A nanobody against a Hyphomicrobiales family 2 glycosyl transferase

A glutamate projects from a helix of this family 2 glycosyl transferase from Hyphomicrobiales, facing the second binding loop (CDR2) of a designed nanobody. Nearby lie a glycine-containing loop and several basic side chains. All structures and binding effects described here, however plausible, are computed predictions and not measurements.

Target sequence: MQRRSAFLMPVYNPAHDDLTRTVESLLAQTEVADIVIVDDGSRISISEMLVPHDNIVVLRLDRNQGITAALNRGLEYIVSSGYEFVARMDCGDICARNRIAKQKAYMDGHPDTDLLGAFADIVDERGNHLFFEGTSGGRAAIGRKLQDNAAFKHPTFFFRTSWVRKFGGYSTNYPHAEDYEFMRRVHAQGNIECLEDVLLTYEKSSSSISSKNRSAQLWSRLRVQLKYLELASVPAYVGVARTIVTLLVPAPMWARLSQLYWGRTGQRGLAT

Starting nanobody: EVQLVESGGGLVQAGGSLRLSCVASGITISDNWMAWYRQPPGNERDWVATISDGITFYADSVKGRFTVSRDNAKNTLYLQMNSLEPEDTATYYCWDNNEQIWGQGTLVTVSS

The two are predicted to dock like this:
């Protein structure tokens, strides 16, 4: 019988240990899901790095095409293969054993929900807890958060393939903010929610912070904010203003200013 | 300027066929998620078909009768509609995911 859910995990030149730990956590789910890995042209083929498993499908791209292209290739496979749900995942993170069971049960009980996130446990490189990230307070709280930044981590996304059939996959117009645009689109045209369950362990790494991508990400975020601008919303204007200010402040200065200021979740420079 | 322009609509007898075209300008549509929607008179816009990189999906009401396709060289999306029924009467819209834009629509009327 076809499994109802598939993980979608793009990879590019992963560390062997990161890949192994992540895949083990996906195979250990209390409710089984297939694992679709999109190898975005890695130097060492992902198929050569993994022990073969009936639940694992590896889709290899001819060359590195970037995360958005890899995500869409995996979505094309998942949607055309008849799965009901996509569970987004990143290599290097750890999936809670009950993630598929929890998210699927919620979606089965709430047929009008199109995209479901969850809380993530943000840890340092030694595994020590730093903080939890997610959005409590339902659709209204998510809507307010989205005026400024993403409401929950991309690797917690759990969404219906029926949504993708109607409204498409990830847009290639928003480099480094494809997840933010997807969330804004679901919020505008569908229903988005976030579980308070902690279903992912996310390792915060200095290598995930890149001044090289900072300007591109902020520019994409601004374009998404303007595309979905709610004219009567004060948080919308505050969010746009914050992004513009962050764009104008050089990355080294922003790091110093961010260290002087403590905020909740969302966009807080590379200190967050 | 980015535009989608639909054409090929018209009046057709039940059981007949039509081919709709959607020509894109200002963007390249090859590899994009693209779709056809339709708005019956007095009703809301309904999803009809989607294409991404050669993979196609169809609403249950049109499956087996309609075929979406894409000609990358002409930057054009097509909808081949066969075995048309009066319930297929609607304004048909082309949609592009990357720009989130709609065409102006082309009217299809199926007479009994």
């Amino acid at each position: 019988m076809q499994r109802r859910s598939a993980f979608l995990m793009p990879v590019y030149n992963p560390a062997h240990d990161d890949l192994t730990r992540t895949v083990e956590s996906l195979l250990a789910q209390t409710e089984v899901a297939d694992i679709v890995i999109v190898d975005d042209g890695s130097r060492i083929s992902i198929s050569e790095m993994l022990v073969p498993h009936d639940n694992i499908v590896v889709l290899r791209l001819d060359r590195n095409q970037g995360i958005t292209a890899a995500l869409n290739r995996g979505l094309e496979y998942i949607v055309s293969s008849g799965y009901e749900f996509v569970a987004r995942m990143d290599c290097g993170d750890i999936c809670a054993r009950n993630r598929i069971a929890k998210q699927k049960a919620y979606m089965d009980g709430h047929p009008d929900t199109d995209l479901l996130g969850a809380f993530a446990d943000i840890v340092d490189e030694r595994g020590n807890h730093l903080f939890f990230e997610g959005t409590s307070g339902g659709r209204a709280a998510i809507g307010r958060k989205l005026q400024d930044n993403a409401a929950f981590k991309h690797p917690t996304f759990f969404f219906r393939t029926s949504w993708v059939r109607k409204f498409g996959g990830y847009s290639t117009n928003y480099p480094h903010a494809e997840d933010y645009e997807f969330m804004r689109r679901v919020h505008a045209q569908g229903n988005i929610e976030c579980l308070e369950d902690v279903l992912l362990t996310y390792e915060k790494s200095s290598s995930s912070i890149s001044s090289k991508n900072r300007s591109a990400q902020l520019w994409s975020r601004l374009r998404v904010q303007l595309k979905y601008l709610e004219l009567a919303s004060v948080p919308a204007y505050v969010g746009v203003a914050r992004t513009i200010v962050t764009l104008l402040v050089p990355a080294p200065m922003w790091a110093r200013l961010s260290q002087l200021y403590w905020g909740r979740t969302g966009q807080r420079g590379l200190a967050t | 300027e980015v535009q989608l322009v639909e054409s090929g609509g018209g009046l057709v007898q039940a059981g007949g066929s039509l081919r709709l075209s959607c020509v894109a300008s200002g963007i390249t549509i090859s590899d994009n998620w693209m779709a056809w929607y339709r708005q019956p008179p007095g009703n809301e816009r309904d999803w009809v078909a989607t294409i991404s990189d050669g993979i196609t999906f169809y609403a249950d009401s049109v499956k087996g009768r309609f075929t979406v396709s894409r000609d990358n060289a002409k930057n054009t999306l097509y909808l081949q509609m066969n075995s048309l029924e009066p319930e297929d009467t609607a304004t048909y819209y082309c949609w592009d995911n990357n720009e989130q834009i709609w065409g102006q629509g082309t009217l299809v009327t199926v007479s009994s």

Residues are numbered sequentially along each chain, not by an antibody scheme. In the starting model, the binder's Trp33 in CDR1 lies between the target's Glu76 and its Gly168–Gly169 loop, framework Tyr37 and Trp47 hydrogen-bond to target backbone, and CDR3 reaches toward target Asn173, Arg185 and Lys227. Every mutation is in the binder. Each variant is built on, and compared with, the best design so far, called the working design.

1. In p.Thr50Gln/p.Asn98Val, the original Thr50 of CDR2 hydrogen-bonds to the backbone of target Arg165, and Asn98 of CDR3 bonds along target Ser171, Thr172 and Asn173. The change hurts predicted binding badly and is dropped. No reliable complex emerges. Valine has no polar side-chain group and glutamine may be too long for threonine's place, but their effects cannot be separated.

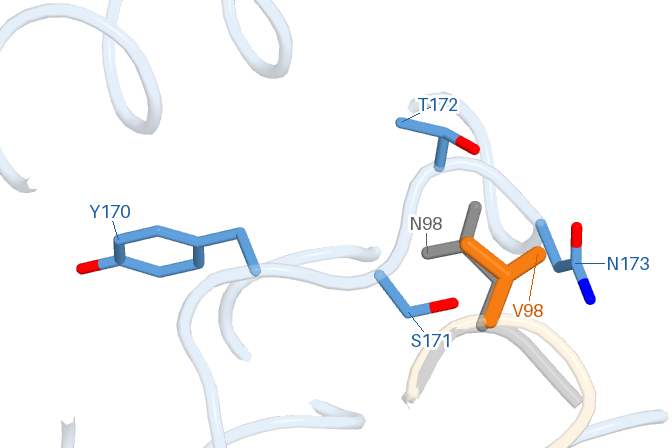
The p.Asn98Val mutation, laid onto the earlier pose beside target Tyr170 to Asn173, with the old side chain gray, the new one orange and target residues blue. Each close-up shows one of several predicted models, with close polar atoms joined by dashes; only those that persist from model to model count as bonds in the text.

2. The variant p.Phe57Tyr/p.Asn97Arg/p.Asn98Asp alters Asn98 along with CDR2's Phe57, which rests on target Val79, Ser80 and Arg165, and CDR3's Asn97, which touches target Gly168 and bonds to Arg185 and the Gly169 backbone. Once these are introduced, the modelled interaction weakens sharply, and the variant is discarded. Its placement is uncertain. An arginine facing target Arg185 could be repelled, though any of the mutations may be responsible.

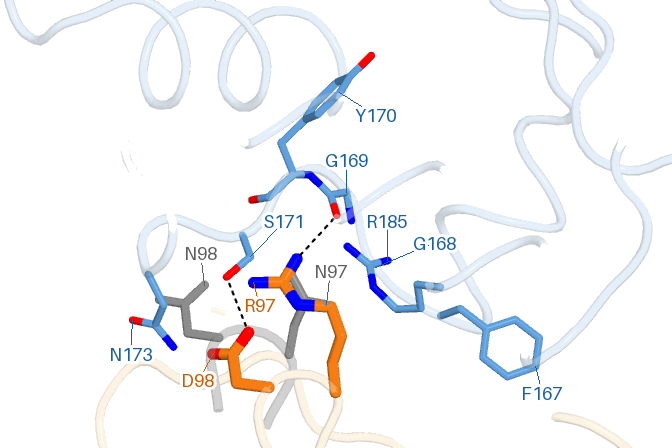
The p.Asn97Arg/p.Asn98Asp mutations near target Gly168, Gly169, Ser171, Asn173 and Arg185.

3. A double change, p.Trp33Tyr/p.Asn97His, pairs Asn97 with Trp33, whose indole hydrogen-bonds to target Asn72 and lies against Glu76, Val164, Gly168 and Gly169. The predicted outcome is a steep decline, so neither is kept. The model finds no dependable docking. Both original residues touch the target's glycine pair, and reshaping them together may spoil the fit there.

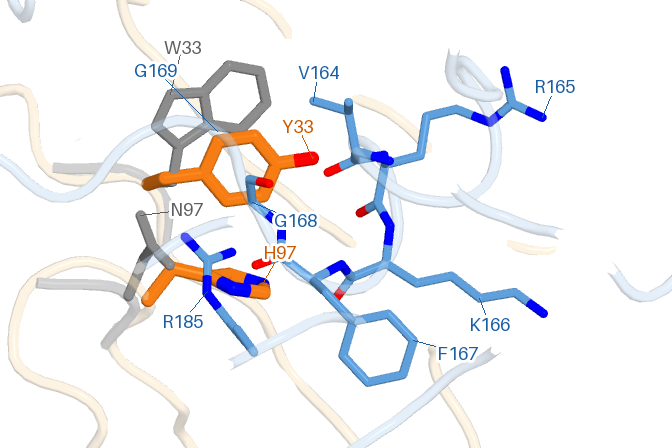
The p.Trp33Tyr/p.Asn97His mutations, superposed on the earlier pose, with target Val164 to Gly169 and Arg185.

4. In p.Ser52Ala/p.Ile55Met/p.Asn98Thr, Asn98 changes with two CDR2 residues: Ser52, which hydrogen-bonds to target Glu76, and Ile55, which only grazes target Glu76 and Ser80. This variant is predicted to be a far weaker binder than the working design and is set aside. No trustworthy pose shows why. Alanine lacks serine's hydroxyl and threonine branches close to the backbone, but neither effect is isolated.

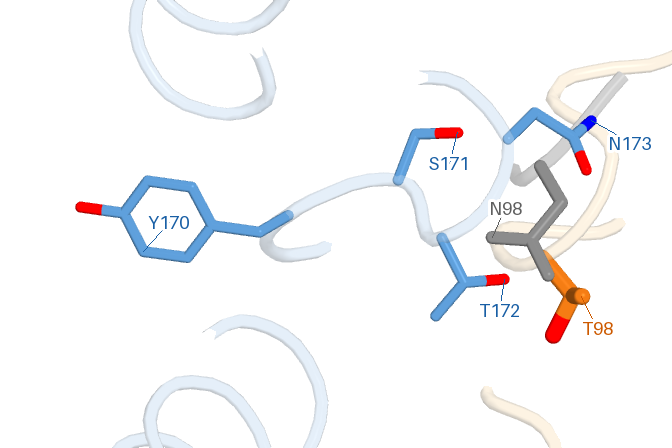
The p.Asn98Thr mutation beside target Tyr170, Ser171, Thr172 and Asn173.

5. The mutation p.Glu99Asp shortens a CDR3 residue that hydrogen-bonds to target Asn173 and, through its backbone, to target Lys227. The short version: likely no change in binding, and the working design stands. Aspartate makes the same contacts, which suggests that a carboxylate of either length serves here.

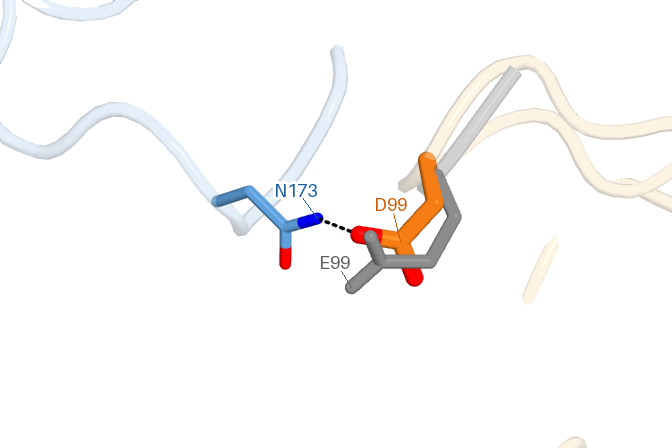
The p.Glu99Asp mutation beside target Asn173.

6. The mutation p.Asn98Ser shrinks the residue that bonds along target Ser171 to Asn173. If it is made, binding is likely to be comparable, and it is not adopted. Serine retains only the bond from its backbone to target Ser171. The asparagine's other bonds therefore seem dispensable, at least when the replacement is small and polar.

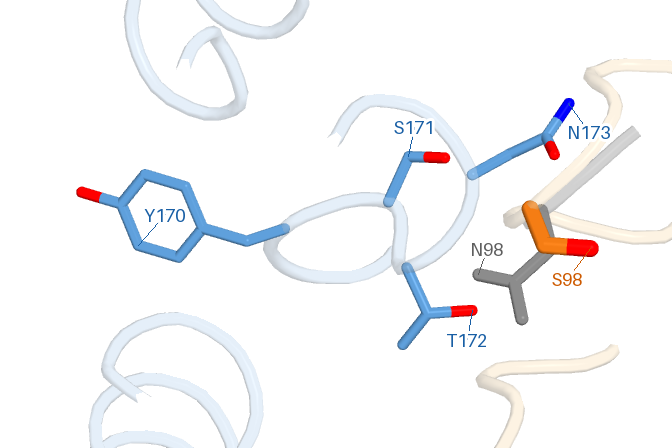
The p.Asn98Ser mutation alongside target Tyr170 to Asn173.

7. In p.Trp95Tyr/p.Asn98His, Asn98 changes together with Trp95 of CDR3, which leans on target Phe167. The pair hurts predicted binding severely and is rejected. Tyr95 leaves Phe167 and hydrogen-bonds to target Gln189, while His98 keeps much of the original bonding and presses against target Ser171 and Thr172. Losing the aromatic pairing is a plausible cause, though untested alone, and new contacts elsewhere do not compensate.

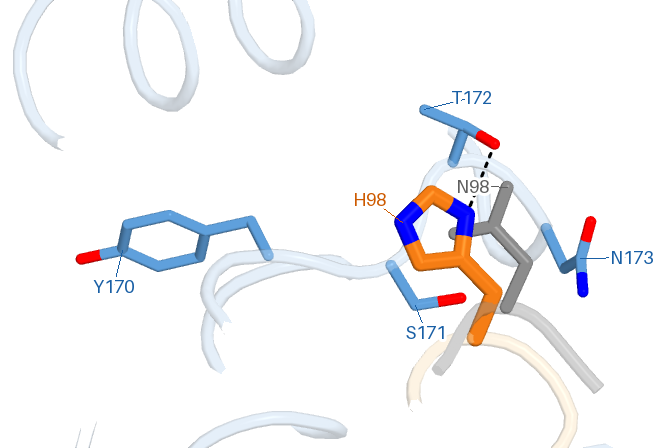
The p.Asn98His mutation with target Ser171, Thr172 and Asn173.

8. The variant p.Ser52Leu/p.Phe57Trp enlarges both the serine bonded to target Glu76 and the ring lying on target Val79, Ser80 and Arg165. With both introduced, the predicted interaction weakens, and they are left behind. Leu52 touches Glu76 and Val79 without a hydrogen bond, and Trp57 loses Ser80. The binder's Trp47 also parts from target Arg165, and its Trp33 from Glu76, suggesting that the combined bulk displaces neighbours.

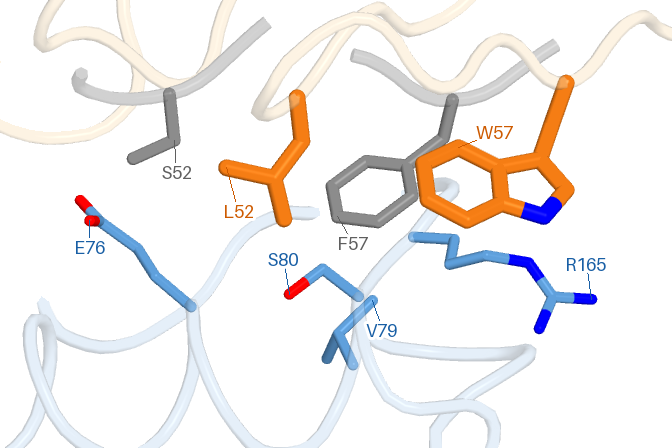
The p.Ser52Leu/p.Phe57Trp mutations against target Glu76, Val79, Ser80 and Arg165.

9. A single change, p.Glu99Thr, removes the carboxylate that bonds to target Asn173. The computed outcome is a large decline, and glutamate stays. Thr99 reaches Asn173 only through its own backbone and loses target Lys227. The binder's Trp33 leaves the target's glycine pair, and its Trp95 leaves target Phe167. Since aspartate is tolerated, an acidic group here may help hold the whole arrangement in register.

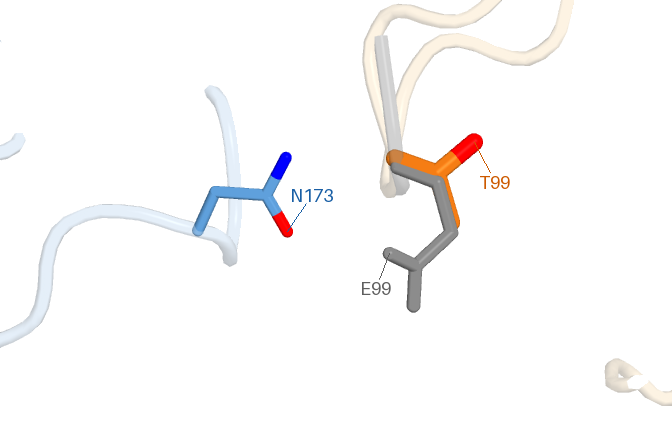
The p.Glu99Thr mutation near target Asn173, with the old binder laid onto the new pose.

10. In p.Trp33His/p.Asp53Tyr, the indole bonded to target Asn72 changes along with Asp53 of CDR2, which sits close to the like charge of target Glu76. The variant is predicted to bind far more weakly than the working design and goes no further. It has no convincing pose. Any relief from charge repulsion may be outweighed by the smaller ring at 33 or the bulk at 53.

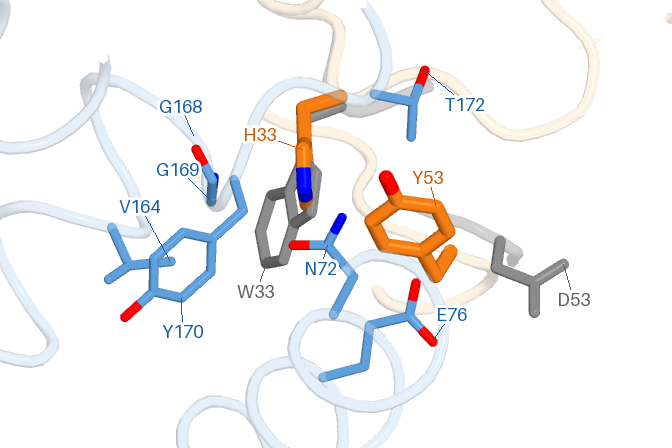
The p.Trp33His/p.Asp53Tyr mutations, overlaid on the earlier pose, with target Asn72, Glu76, Val164, Gly168 and Gly169.

11. The mutation p.Asp53Gly removes the side chain whose negative charge lies near target Glu76. In short, binding is likely better, and this becomes the working design. The backbone of Gly53 now hydrogen-bonds to Glu76. Removing the carboxylate probably ends a repulsion, and glycine's flexibility may let the loop turn a backbone NH toward the target's acid.

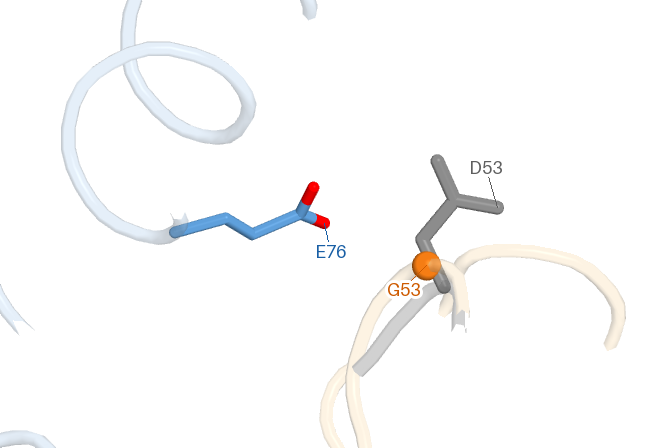
The p.Asp53Gly mutation beside target Glu76.

12. On this background, p.Phe57Trp alone enlarges the ring on target Val79, Ser80 and Arg165. If it is made, binding is likely to be much poorer, so phenylalanine remains. Trp57 keeps Val79 and Arg165 but not Ser80. Farther off, the binder loses hydrogen bonds from Trp33 to target Asn72, Asn97 to target Arg185, and Asn98 to the target Thr172 backbone. The larger ring appears to shift the binder's seating.

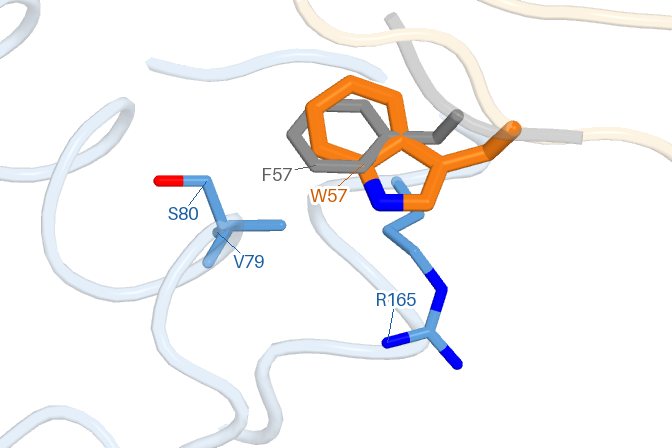
The p.Phe57Trp mutation against target Val79, Ser80 and Arg165.

13. The variant p.Gly54Ser/p.Phe57Trp combines that ring change with one at CDR2's Gly54, which has no stable target contact. It hurts predicted binding greatly and is not retained. Ser54 also makes no lasting contact, while Trp57 lies on target Glu76, Val79 and Ser80 instead of reaching Arg165. The same distant hydrogen bonds disappear as with tryptophan alone, so serine evidently offers no rescue.

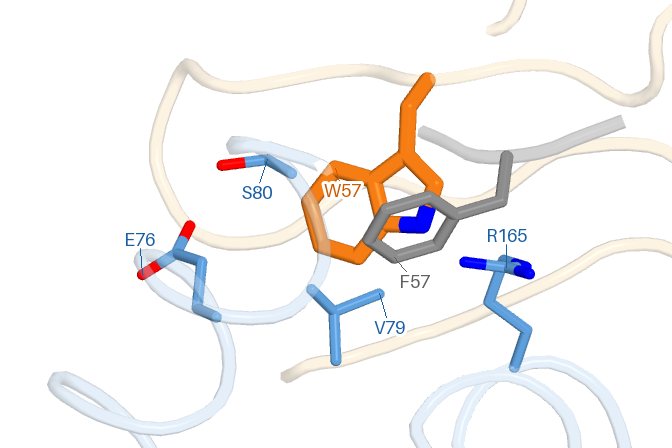
The p.Phe57Trp mutation with target Glu76, Val79, Ser80 and Arg165.

14. The mutation p.Trp33Tyr replaces an indole that bonds to target Asn72 and now touches Leu75 as well as Glu76, Val164, Gly168 and Gly169. Once it is introduced, the predicted interaction weakens drastically, and tryptophan is kept. No credible complex forms. Being a single mutation, it shows that aromatic character is insufficient here; the indole's breadth and its NH are probably what suit the site.

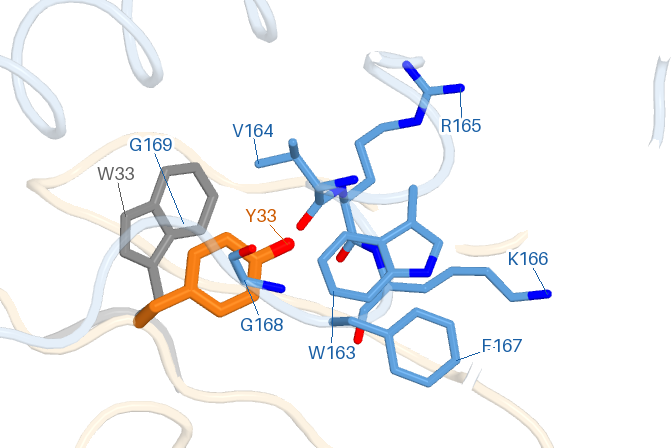
The p.Trp33Tyr mutation, placed on the earlier pose, near target Trp163 to Gly169.

15. A triple change, p.Ser52Ala/p.Phe57Trp/p.Asn97Glu, alters the serine bonded to target Glu76, the ring on target Val79, Ser80 and Arg165, and the amide bonded to target Gly169 and Arg185. The predicted outcome is a large decline, and none is carried forward. Ala52 scarcely reaches Glu76, and Trp57 keeps the old ring's partners. Glu97 forms a salt bridge with Arg185 but approaches the like charge of target Glu181, while the binder's Trp33 loses target Asn72, Glu76 and Gly169. Because Trp57 is damaging alone, the other mutations cannot be judged.

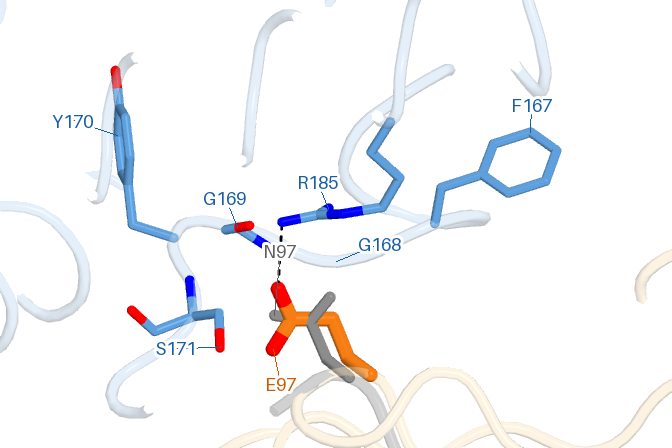
The p.Asn97Glu mutation among target Phe167 to Ser171 and Arg185.

16. In p.Ile55Ser/p.Asn97Gln/p.Gln100Asp, the original Ile55 brushes target Glu76 and Ser80, Asn97 contacts target Gly168, Gly169 and Arg185, and CDR3's Gln100 rests on target Arg185 and Lys227. This variant is predicted to be a stronger binder and becomes the working design. Ser55 hydrogen-bonds to Glu76 through side chain and backbone, and the binder's Gly54 backbone joins in as its Ser52 lets go. Gln97 keeps the Gly169 backbone bond and lies against Gly168 and Arg185. Asp100 forms a salt bridge with Lys227. Better pairing with both target charges plausibly explains the gain, though no mutation earns individual credit.

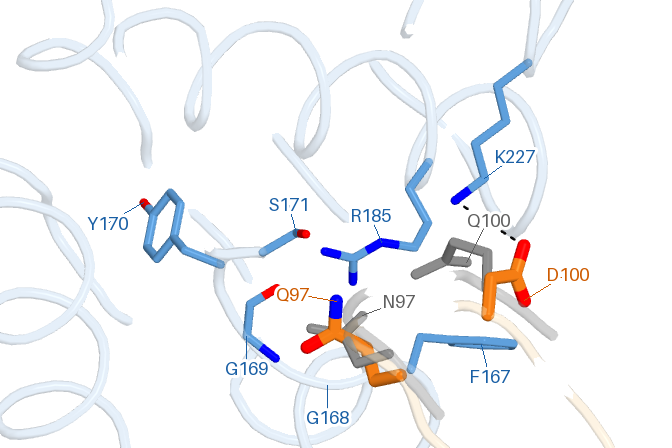
The p.Asn97Gln/p.Gln100Asp mutations with target Gly168, Gly169, Arg185 and Lys227.

17. The variant p.Ser52Phe/p.Glu99Asp changes Ser52, now only in glancing contact with target Glu76, and Glu99, which bonds to target Asn173. The short version is likely better binding, and both mutations are kept. Phe52 lies against target Asn72 and Glu76, and Asp99 preserves the Asn173 bond, while the binder's Trp33 gives up target Leu75 and Glu76. With Ser55 bonding to the glutamate, position 52 may be free to supply packing. The earlier neutrality of p.Glu99Asp points to phenylalanine as the contributor, but that comparison used a different background.

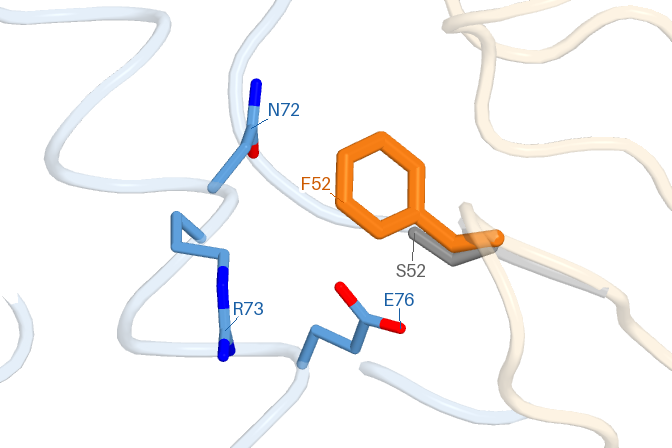
The p.Ser52Phe mutation beside target Asn72, Arg73 and Glu76.

The best design overall carries p.Ser52Phe/p.Asp53Gly/p.Ile55Ser/p.Asn97Gln/p.Glu99Asp/p.Gln100Asp. It is predicted to bind far better than the starting nanobody, with a confidently modelled interface.

Final nanobody: EVQLVESGGGLVQAGGSLRLSCVASGITISDNWMAWYRQPPGNERDWVATIFGGSTFYADSVKGRFTVSRDNAKNTLYLQMNSLEPEDTATYYCWDQNDDIWGQGTLVTVSS

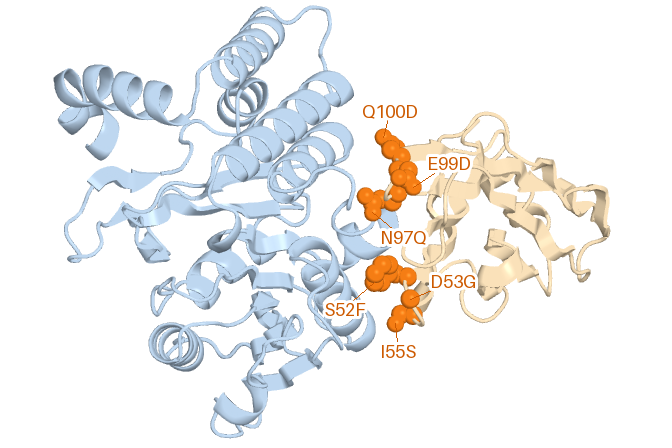
The whole final complex, with the target pale blue, the binder pale orange and the side chains that differ from the start as orange spheres.

The predictions favor a binder that surrounds target Glu76 with hydrogen-bond donors and keeps negative charge away from it. Glycine at binder position 53 helps on its own, and the best design adds backbone bonding from Gly54, serine at 55 and phenylalanine packing at 52. They also favor tryptophan at 33, spanning target Asn72 and the glycine pair, and phenylalanine at 57, over target Val79, Ser80 and Arg165. The binder's Tyr37, Trp47 and Thr50 bond to the target backbone at Arg165 and Lys166, and its Trp95 meets target Phe167, although none of these is tested singly.

In CDR3, the favored pattern is a neutral amide at 97 beside target Arg185, asparagine or serine at 98, either acid at 99 for target Asn173, and aspartate at 100 for target Lys227. The choices at 52, 55, 97 and 100 are supported only in combination. The clearest things to avoid, on these predictions, are tyrosine at 33, aspartate at 53, tryptophan at 57 and threonine at 99.